# Shaping a nanobody against a Nudix hydrolase domain

How can a small protein grip a surface crowded with charge? The site considered here, on a Nudix hydrolase domain-containing protein from Anaeromassilibacillus, mixes glutamates and arginines with a few aromatic side chains. Charged groups are well solvated by water, so a binder that covers them must offer something in return.

The target sequence is: MPVISFYPRLPHGVSPLFSFVLAKKDAKWVLCRQKARTTWEFPGGHIEPGESPEAAARRELWEETGAVRYHLEYLCAYSVEGDPIDGVDKNYGVLYTATIETFEELPPMEMAEMRLFAELPTNMTYPQLQPKMALYAENVGKWKKEKGTP

The starting nanobody (VHH) is: QVQLQESGGGLVQAGGSLKLSCTASGLTSSFSSMGWFRQIARKKREFVASISRYGGITNYLDSVKGRFIISRDDAKNTLYLQMNSLKPEDTAVYYCAARLKRSGGAYDPPYYYWGQGTQVTVSS

In silico complex, binder last:
């Protein structure tokens, strides 16, 4: 069973492999589905060579959802153990949050579907990892605050 | 069935310029990004520059920023690298690369296709 751990900052000397964006529009989760899958995941993926984690987050957000106007914030770093990548058991990533204002229509290519969810679906692509990312964001207060007081 | 062919390499004096080209054939509409890597003698291949499929996002190795310009012509399926203010330390075999983001999830590794490489030699 993979183990995910969360850090306020990326540990010194560590190169992250991934960026993901915990994105919402109108208080709903922004999730995407790859063409060959039936499951949902947060926008994100591998950081390309020469790319900062933030640049990767912005690129993946547009490529997978078409988001063009949004507020992006750093959330945390994370590590996953027990799910080796390239023979390395412990891998790191960076998490962002985003509040999306506007999407544009994506050009056709390897089509992915974007959809809004009031609650995370049960059929997540990474069910042992990504629901815990959302829980972490909630526990540090990112999604419990509302603009203004009721 | 995917083929990448580089051209434009050669010998140039320090301070000079070269423009590399890479023509792609095959499943070119499936590439998520294209880029250039280089291999300096006795070192691992290193990233030089990349450009997203529609040209909106570029990335550069810090040591080449402001000197190298990546671009693409989608109508010709051709990737370019304009190399200006060349230094002897830029001497390397330059490889064109294309990244295919296949249908897997975000943690699935990307697939890369590689050209055969073109030699760039910068004399002092």
């Amino acid at each position: 069973m993979p183990v995910i751990s969360f850090y306020p900052r990326l540990p010194h000397g560590v190169s992250p492999l991934f960026s993901f964006v915990l994105a919402k529009k109108d208080a709903k989760w922004v999730l995407c589905r790859q063409k060959a899958r039936t499951t949902w995941e947060f926008p994100g993926g591998h950081i390309e060579p020469g790319e900062s984690p933030e640049a990767a987050a912005r690129r993946e957000l547009w490529e997978e959802t078409g988001a063009v106007r949004y507020h992006l914030e750093y959330l945390c770093a994370y590590s996953v153990e027990g799910d080796p990548i390239d023979g390395v058991d412990k891998n790191y990533g960076v998490l962002y949050t985003a509040t999306i204002e506007t999407f544009e229509e994506l050009p056709p290519m390897e089509m992915a579907e974007m959809r809004l969810f009031a609650e995370l679906p049960t059929n997540m692509t990474y069910p042992q990892l990504q629901p815990k990312m959302a829980l972490y964001a909630e526990n540090v207060g990112k999604w419990k605050k509302e603009k203004g007081t009721p | 069935q995917v083929q990448l062919q580089e051209s434009g390499g050669g010998l140039v004096q320090a301070g000079g310029s070269l423009k590399l080209s890479c023509t792609a054939s095959g499943l070119t509409s499936s590439f998520s990004s294209m880029g250039w890597f280089r291999q300096i003698a006795r070192k691992k291949r290193e990233f030089v520059a990349s450009i997203s499929r529609y040209g909106g996002i570029t990335n550069y190795l810090d040591s080449v920023k402001g000197r190298f310009i990546i671009s693409r012509d989608d109508a010709k399926n051709t990737l370019y690298l304009q190399m200006n203010s060349l230094k002897p330390e830029d001497t390397a075999v330059y490889y064109c690369a294309a990244r295919l983001k296949r249908s897997g999830g975000a943690y699935d590794p990307p697939y890369y296709y590689w050209g055969q490489g073109t030699q760039v030699t910068v004399s002092s």

All structures and effects on binding described here are computed, not measured. Each trial makes substitutions in the template, the best design so far. The first template is the starting nanobody, which has no reliable predicted pose on the target. Residues are numbered sequentially along each chain, not by an antibody scheme.

## Trial 1: A106V

A106V yields a binder predicted to grip the target less firmly than the template. Valine adds hydrophobic bulk to CDR3, but neither design docks convincingly, so contacts cannot explain the difference. The template stays.

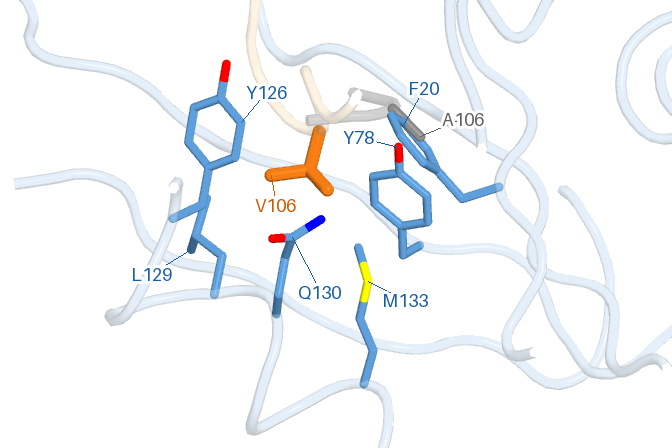
A106V near target F20, Y78 and Y126, with the old side chain gray, the new one orange and target residues blue. These views use one predicted model apiece and draw its polar contacts as dashes; the text follows the consensus of the predictions, so the two can differ.

## Trial 2: G55P, G104L, A106V, D108T

Together, G55P, G104L, A106V and D108T may render the binder far more potent at binding the target, according to the prediction. A defined pose now emerges. In CDR2, P55 rests against target R58. In CDR3, the L104 backbone hydrogen-bonds to target Q34 and R37, while T108 grazes target H46. The binder's V106 nestles against target F18, F20 and Y126, with a backbone hydrogen bond to Y126.

Replacing two glycines plausibly stiffens the loops, and removing an aspartate may ease the approach to an acidic surface. No single substitution can take the credit, and A106V alone did not help. All four enter the template.

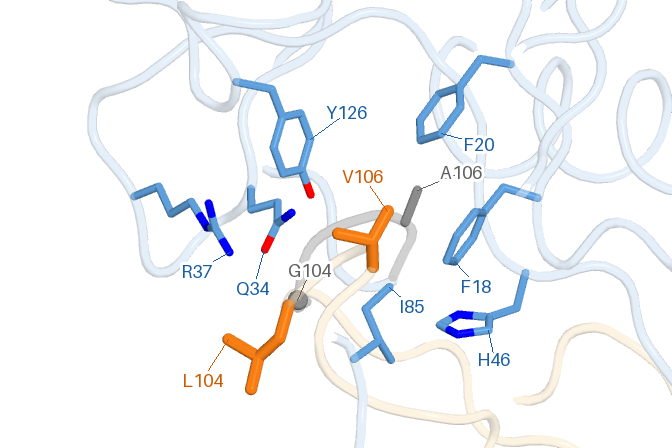
A106V and G104L with target F18, F20, Q34, R37 and Y126.

## Trial 3: L100V

L100V is predicted to be affinity-enhancing. Neither side chain at this CDR3 position touches the target consistently, but contacts shift elsewhere. Binder S29 gains a hydrogen bond to the backbone of target P108, binder K101 packs against target E63, and the V106 backbone bonds to target H46. Meanwhile binder S103 loses its contacts with target Q34 and its hydrogen bond to target E110. The smaller, β-branched valine may act by reshaping the loop. It joins the template.

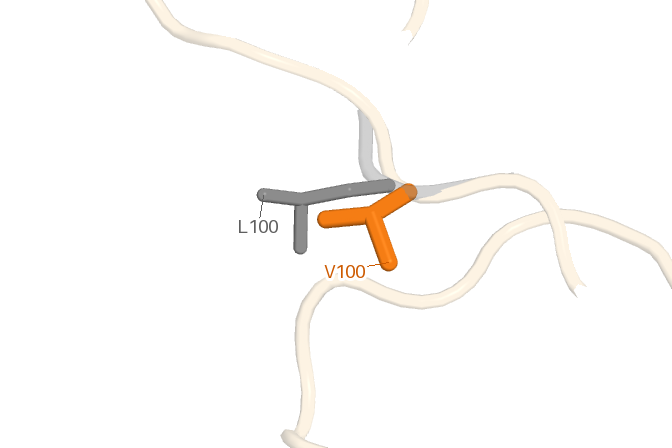
L100V, with no target residue close enough to be drawn.

## Trial 4: L104R

The predicted effect of L104R on binding is roughly neutral. The CDR3 backbone hydrogen bonds to target Q34 and R37 give way to a light touch on Q34, and binder V106 loses its bond to target Y126. The contacts do not explain why this costs so little, though a positive charge may suit the acidic surroundings. The template keeps leucine.

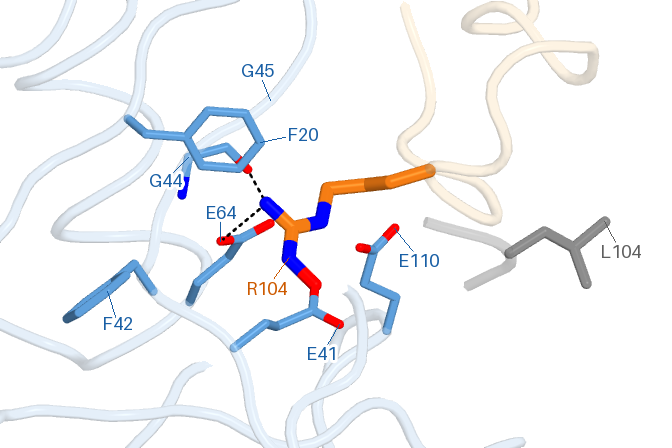
L104R with target F20, E41, E64 and E110.

## Trial 5: Y112E

Adding Y112E to the binder should make binding much weaker. In the template, this CDR3 tyrosine hydrogen-bonds to target E48; the variant has no reliable pose. Glutamate probably hurts twice, removing a hydrogen-bond donor and bringing one negative charge toward another. Tyrosine stays.

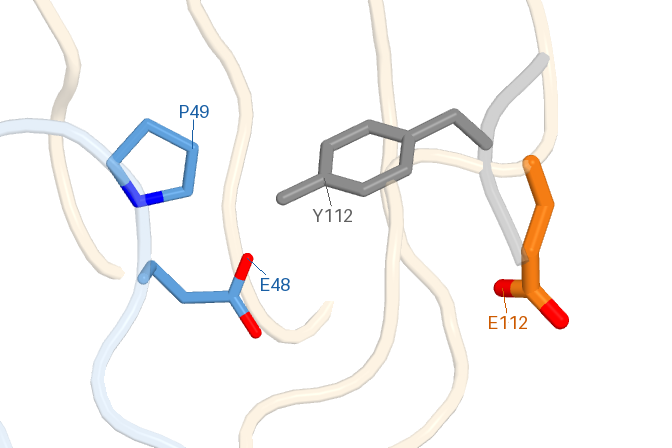
Y112E with target E48 and P49.

## Trial 6: S29F

The S29F variant is predicted to bind the target far worse. Serine, in CDR1, lies against target P108 and hydrogen-bonds to its backbone, whereas the phenylalanine variant fails to dock convincingly. The ring cannot make that bond and may be too large for the space. The template is unchanged.

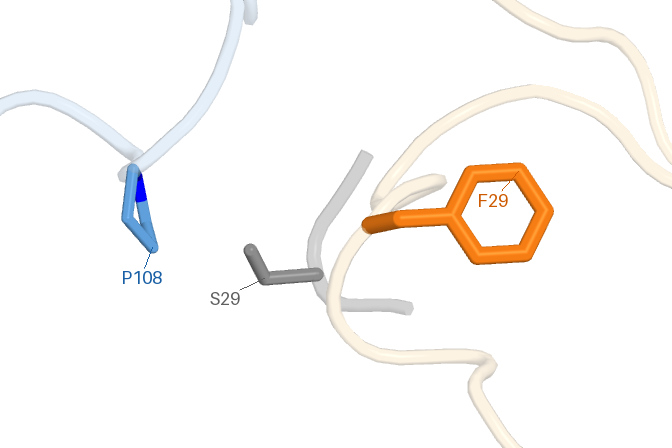
S29F beside target P108.

## Trial 7: I57Y, N59T, R99A, S103N

Combining I57Y, N59T, R99A and S103N yields a binder expected to grip the target much less firmly. In CDR2, Y57 gains a hydrogen bond to target R58 but loses isoleucine's packing on A55, and T59 keeps target G50 but loses E51. In CDR3, A99 gives up the salt bridge to target E48, and N103 only brushes target E110, where serine packed. Contacts made by binder S29, P55 and K101 also disappear.

The lost salt bridge is a plausible cause, although this combination cannot isolate it. None of the four is kept.

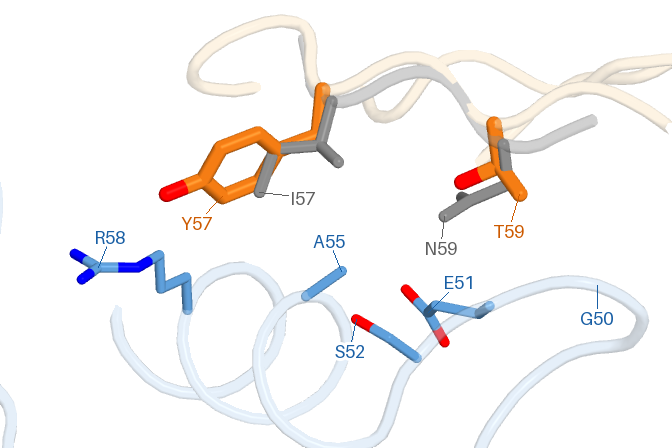
N59T and I57Y with target G50, E51, A55 and R58.

## Trial 8: S32D, N59T, K101L, Y112N

S32D, N59T, K101L and Y112N may render the binder far less potent in the prediction, and no dependable pose remains. In the template, K101 of CDR3 forms salt bridges with target E60, E63, E64 and E110, which leucine cannot do. S32D places a negative charge in CDR1 near target E63. The other two substitutions alter residues that contact target G50, E51 and E48. Poorer charge matching is a likely contributor, but the effects are inseparable. The template stands.

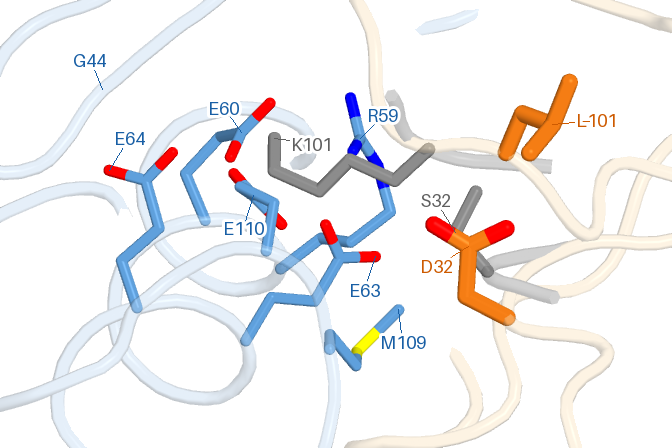
K101L and S32D with target E60, E63, E64 and E110.

## Trial 9: P55R

P55R is predicted to be strongly affinity-lowering. The CDR2 proline sits against target R58, and with arginine the pose becomes unreliable. A long side chain may crowd this spot or relax the turn, and like-charge repulsion could add to the cost. Proline stays.

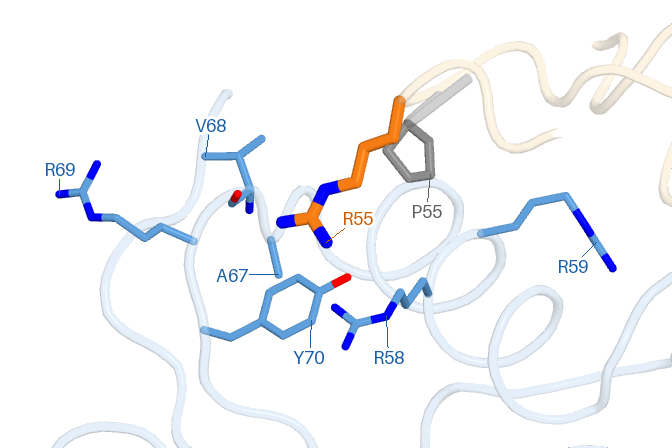
P55R with target R58, R59 and R69.

## Trial 10: R53I, R99H, L104V, Y112V

The computed effect of R53I, R99H, L104V and Y112V is severely detrimental, leaving no trustworthy pose. In the template, R53 of CDR2 lies against target W62, R99 and Y112 both engage target E48, and the L104 backbone bonds to target Q34 and R37. Histidine is mostly uncharged at neutral pH and valine has no hydroxyl, so E48 may lose both partners. Any of the four could contribute, and none is kept.

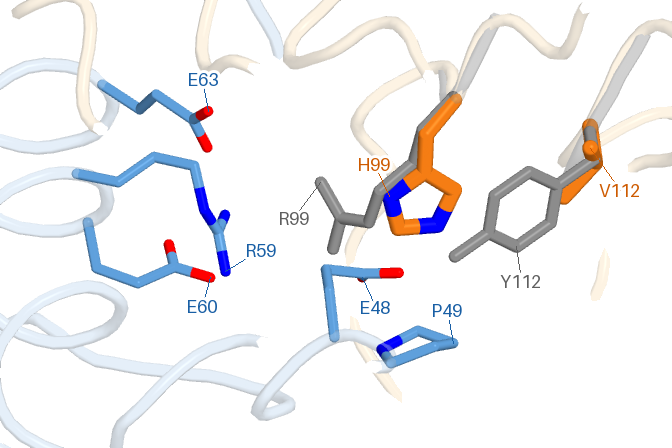
R99H and Y112V with target E48, R59, E60 and E63.

## Trial 11: P55Y

Adding P55Y should make binding far weaker. Proline's packing against target R58 is again replaced by an uncertain pose. Since uncharged tyrosine fails as arginine did, bulk or the loss of proline's backbone constraint is a better shared explanation than charge. The template retains P55.

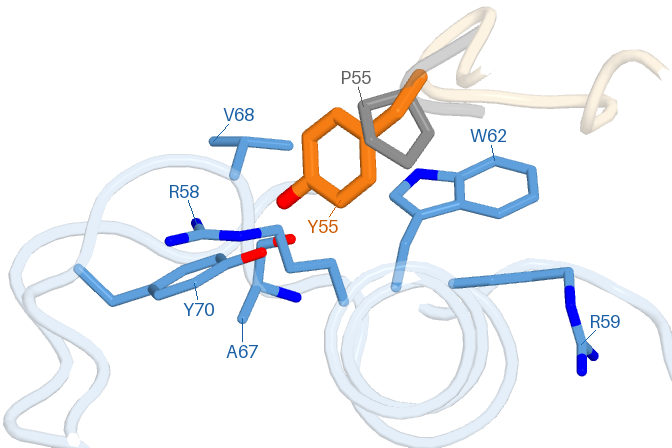
P55Y with target R58, R59 and W62.

## Trial 12: F31I, Y54F, N59R, R99Q

The variant carrying F31I, Y54F, N59R and R99Q is predicted to bind much worse, with no settled pose. In the template, F31 of CDR1 only skims target M109. In CDR2, Y54 packs against target W62 and V68, and N59 against G50 and E51. Arginine at 59 may be too long for that close fit, while glutamine at 99 cannot form the salt bridge to target E48. The cause is unresolved, and the template stays.

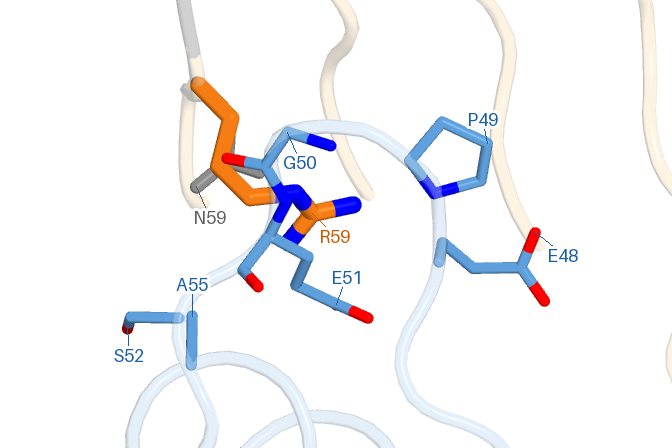
N59R with target E48, P49, G50 and E51.

## Trial 13: F31I

F31I alone yields a binder predicted to grip the target more firmly. Isoleucine drops the faint contact with target M109 and makes no lasting one of its own. Elsewhere, binder S32 now packs against target E63, and binder S103 hydrogen-bonds to target Q34 and R37. Binder K101 moves away from the like charge of target R59 but stops packing on E63, and binder S29 loses its hydrogen bond to target P108.

The smaller side chain may let the loops settle differently. The result also suggests that the previous trial's loss came from its other substitutions. F31I enters the template.

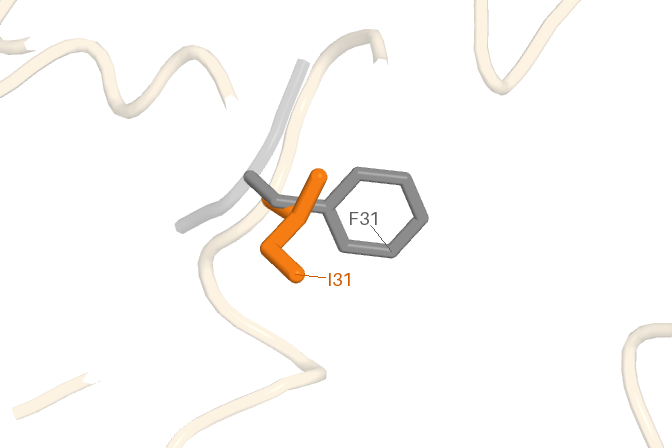
F31I, with no target residue near enough to be drawn.

## Trial 14: R53Q, N59P, R102Q, L104T

R53Q, N59P, R102Q and L104T may render the binder much less potent, as modelled. Binder L104 packs against target C32, R33, Q34, E41, E64 and A112; threonine loses this packing and keeps only the backbone bond to Q34. Binder Q53 keeps target W62 but trades P108 for M109, P59 loses target E51, and position 102 remains peripheral.

Binder Y54 gains packing on target R58 and R59, while binder S32 and S52 lose their contacts with E63 and R59, respectively. Reduced packing and the removal of two positive charges could both matter. The template is unchanged.

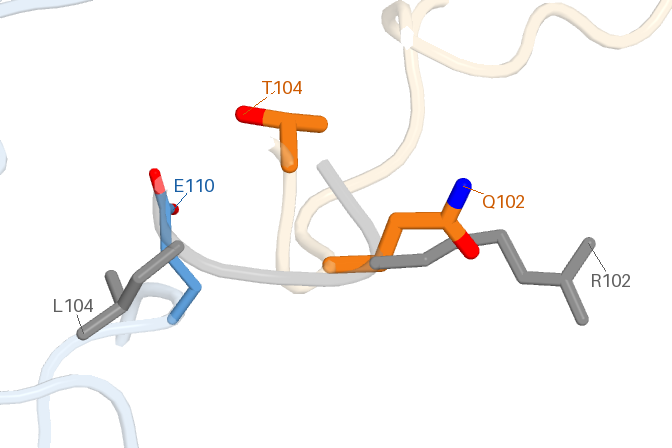
L104T and R102Q with target E110.

## Trial 15: S29L

S29L is predicted to lower affinity sharply, and the pose becomes unreliable. In this template, S29 packs against target P108 without a hydrogen bond. Both leucine and phenylalanine fail here, which points to limited room more than to a missing bond. Serine stays.

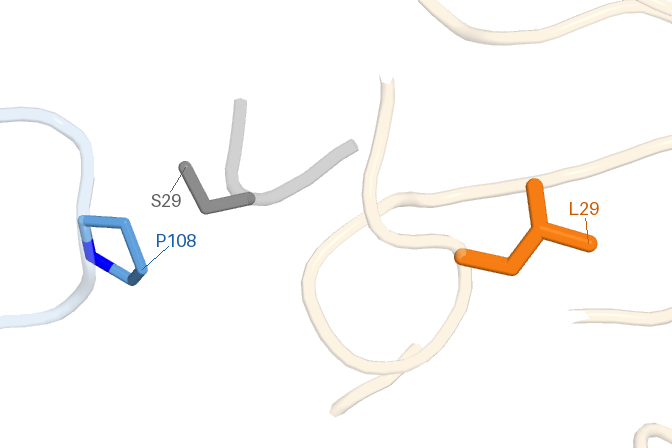
S29L beside target P108.

## What the predictions favor

The best design, from trial 13, carries F31I, G55P, L100V, G104L, A106V and D108T. It is predicted to bind far better than the starting nanobody, although its interface is only moderately certain.

Its sequence is: QVQLQESGGGLVQAGGSLKLSCTASGLTSSISSMGWFRQIARKKREFVASISRYPGITNYLDSVKGRFIISRDDAKNTLYLQMNSLKPEDTAVYYCAARVKRSLGVYTPPYYYWGQGTQVTVSS

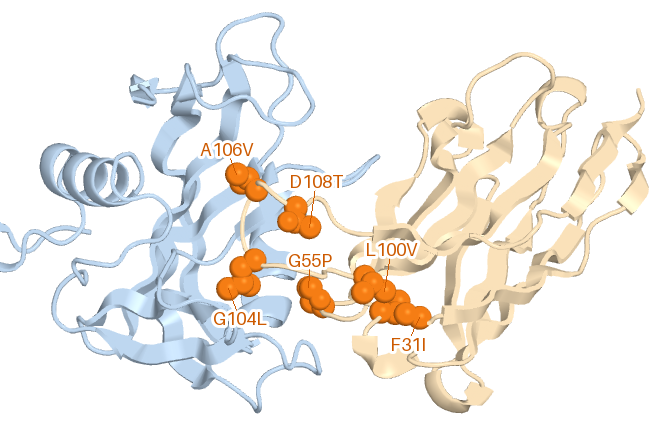
The final complex, with the target pale blue, the binder pale orange and side chains that differ from the start as orange spheres.

The predictions favor positive charges and hydrogen-bond donors facing the target's glutamates. Binder R99 pairs with target E48, E60 and E63, binder K101 with E60 and E64, and binder Y112 and S32 hydrogen-bond to E48 and E63, respectively. Of these, only Y112 was changed alone, so the case for the others rests on contacts and combined substitutions.

Further along CDR3, hydrophobic V106 suits the aromatic patch of target F18, F20 and Y126, and binder Y107 contacts target D83, I85 and Y126. Binder S103 and the L104 backbone bond to target Q34 and R37. Position 104 seems to accept a long side chain, whether leucine or arginine.

In CDR2, the large side chains of R53 and Y54 cover target W62, while I57 and N59 fit against the stretch from target G50 to R58. Framework F37 and F47 rest on target P49. The predictions also favor serine at binder position 29, proline at 55, and smaller β-branched residues at 31 and 100, which appear to act indirectly. They disfavor bulk at 29 or 55, an acid at 112, and combinations that strip the positive charge from 99 or 101.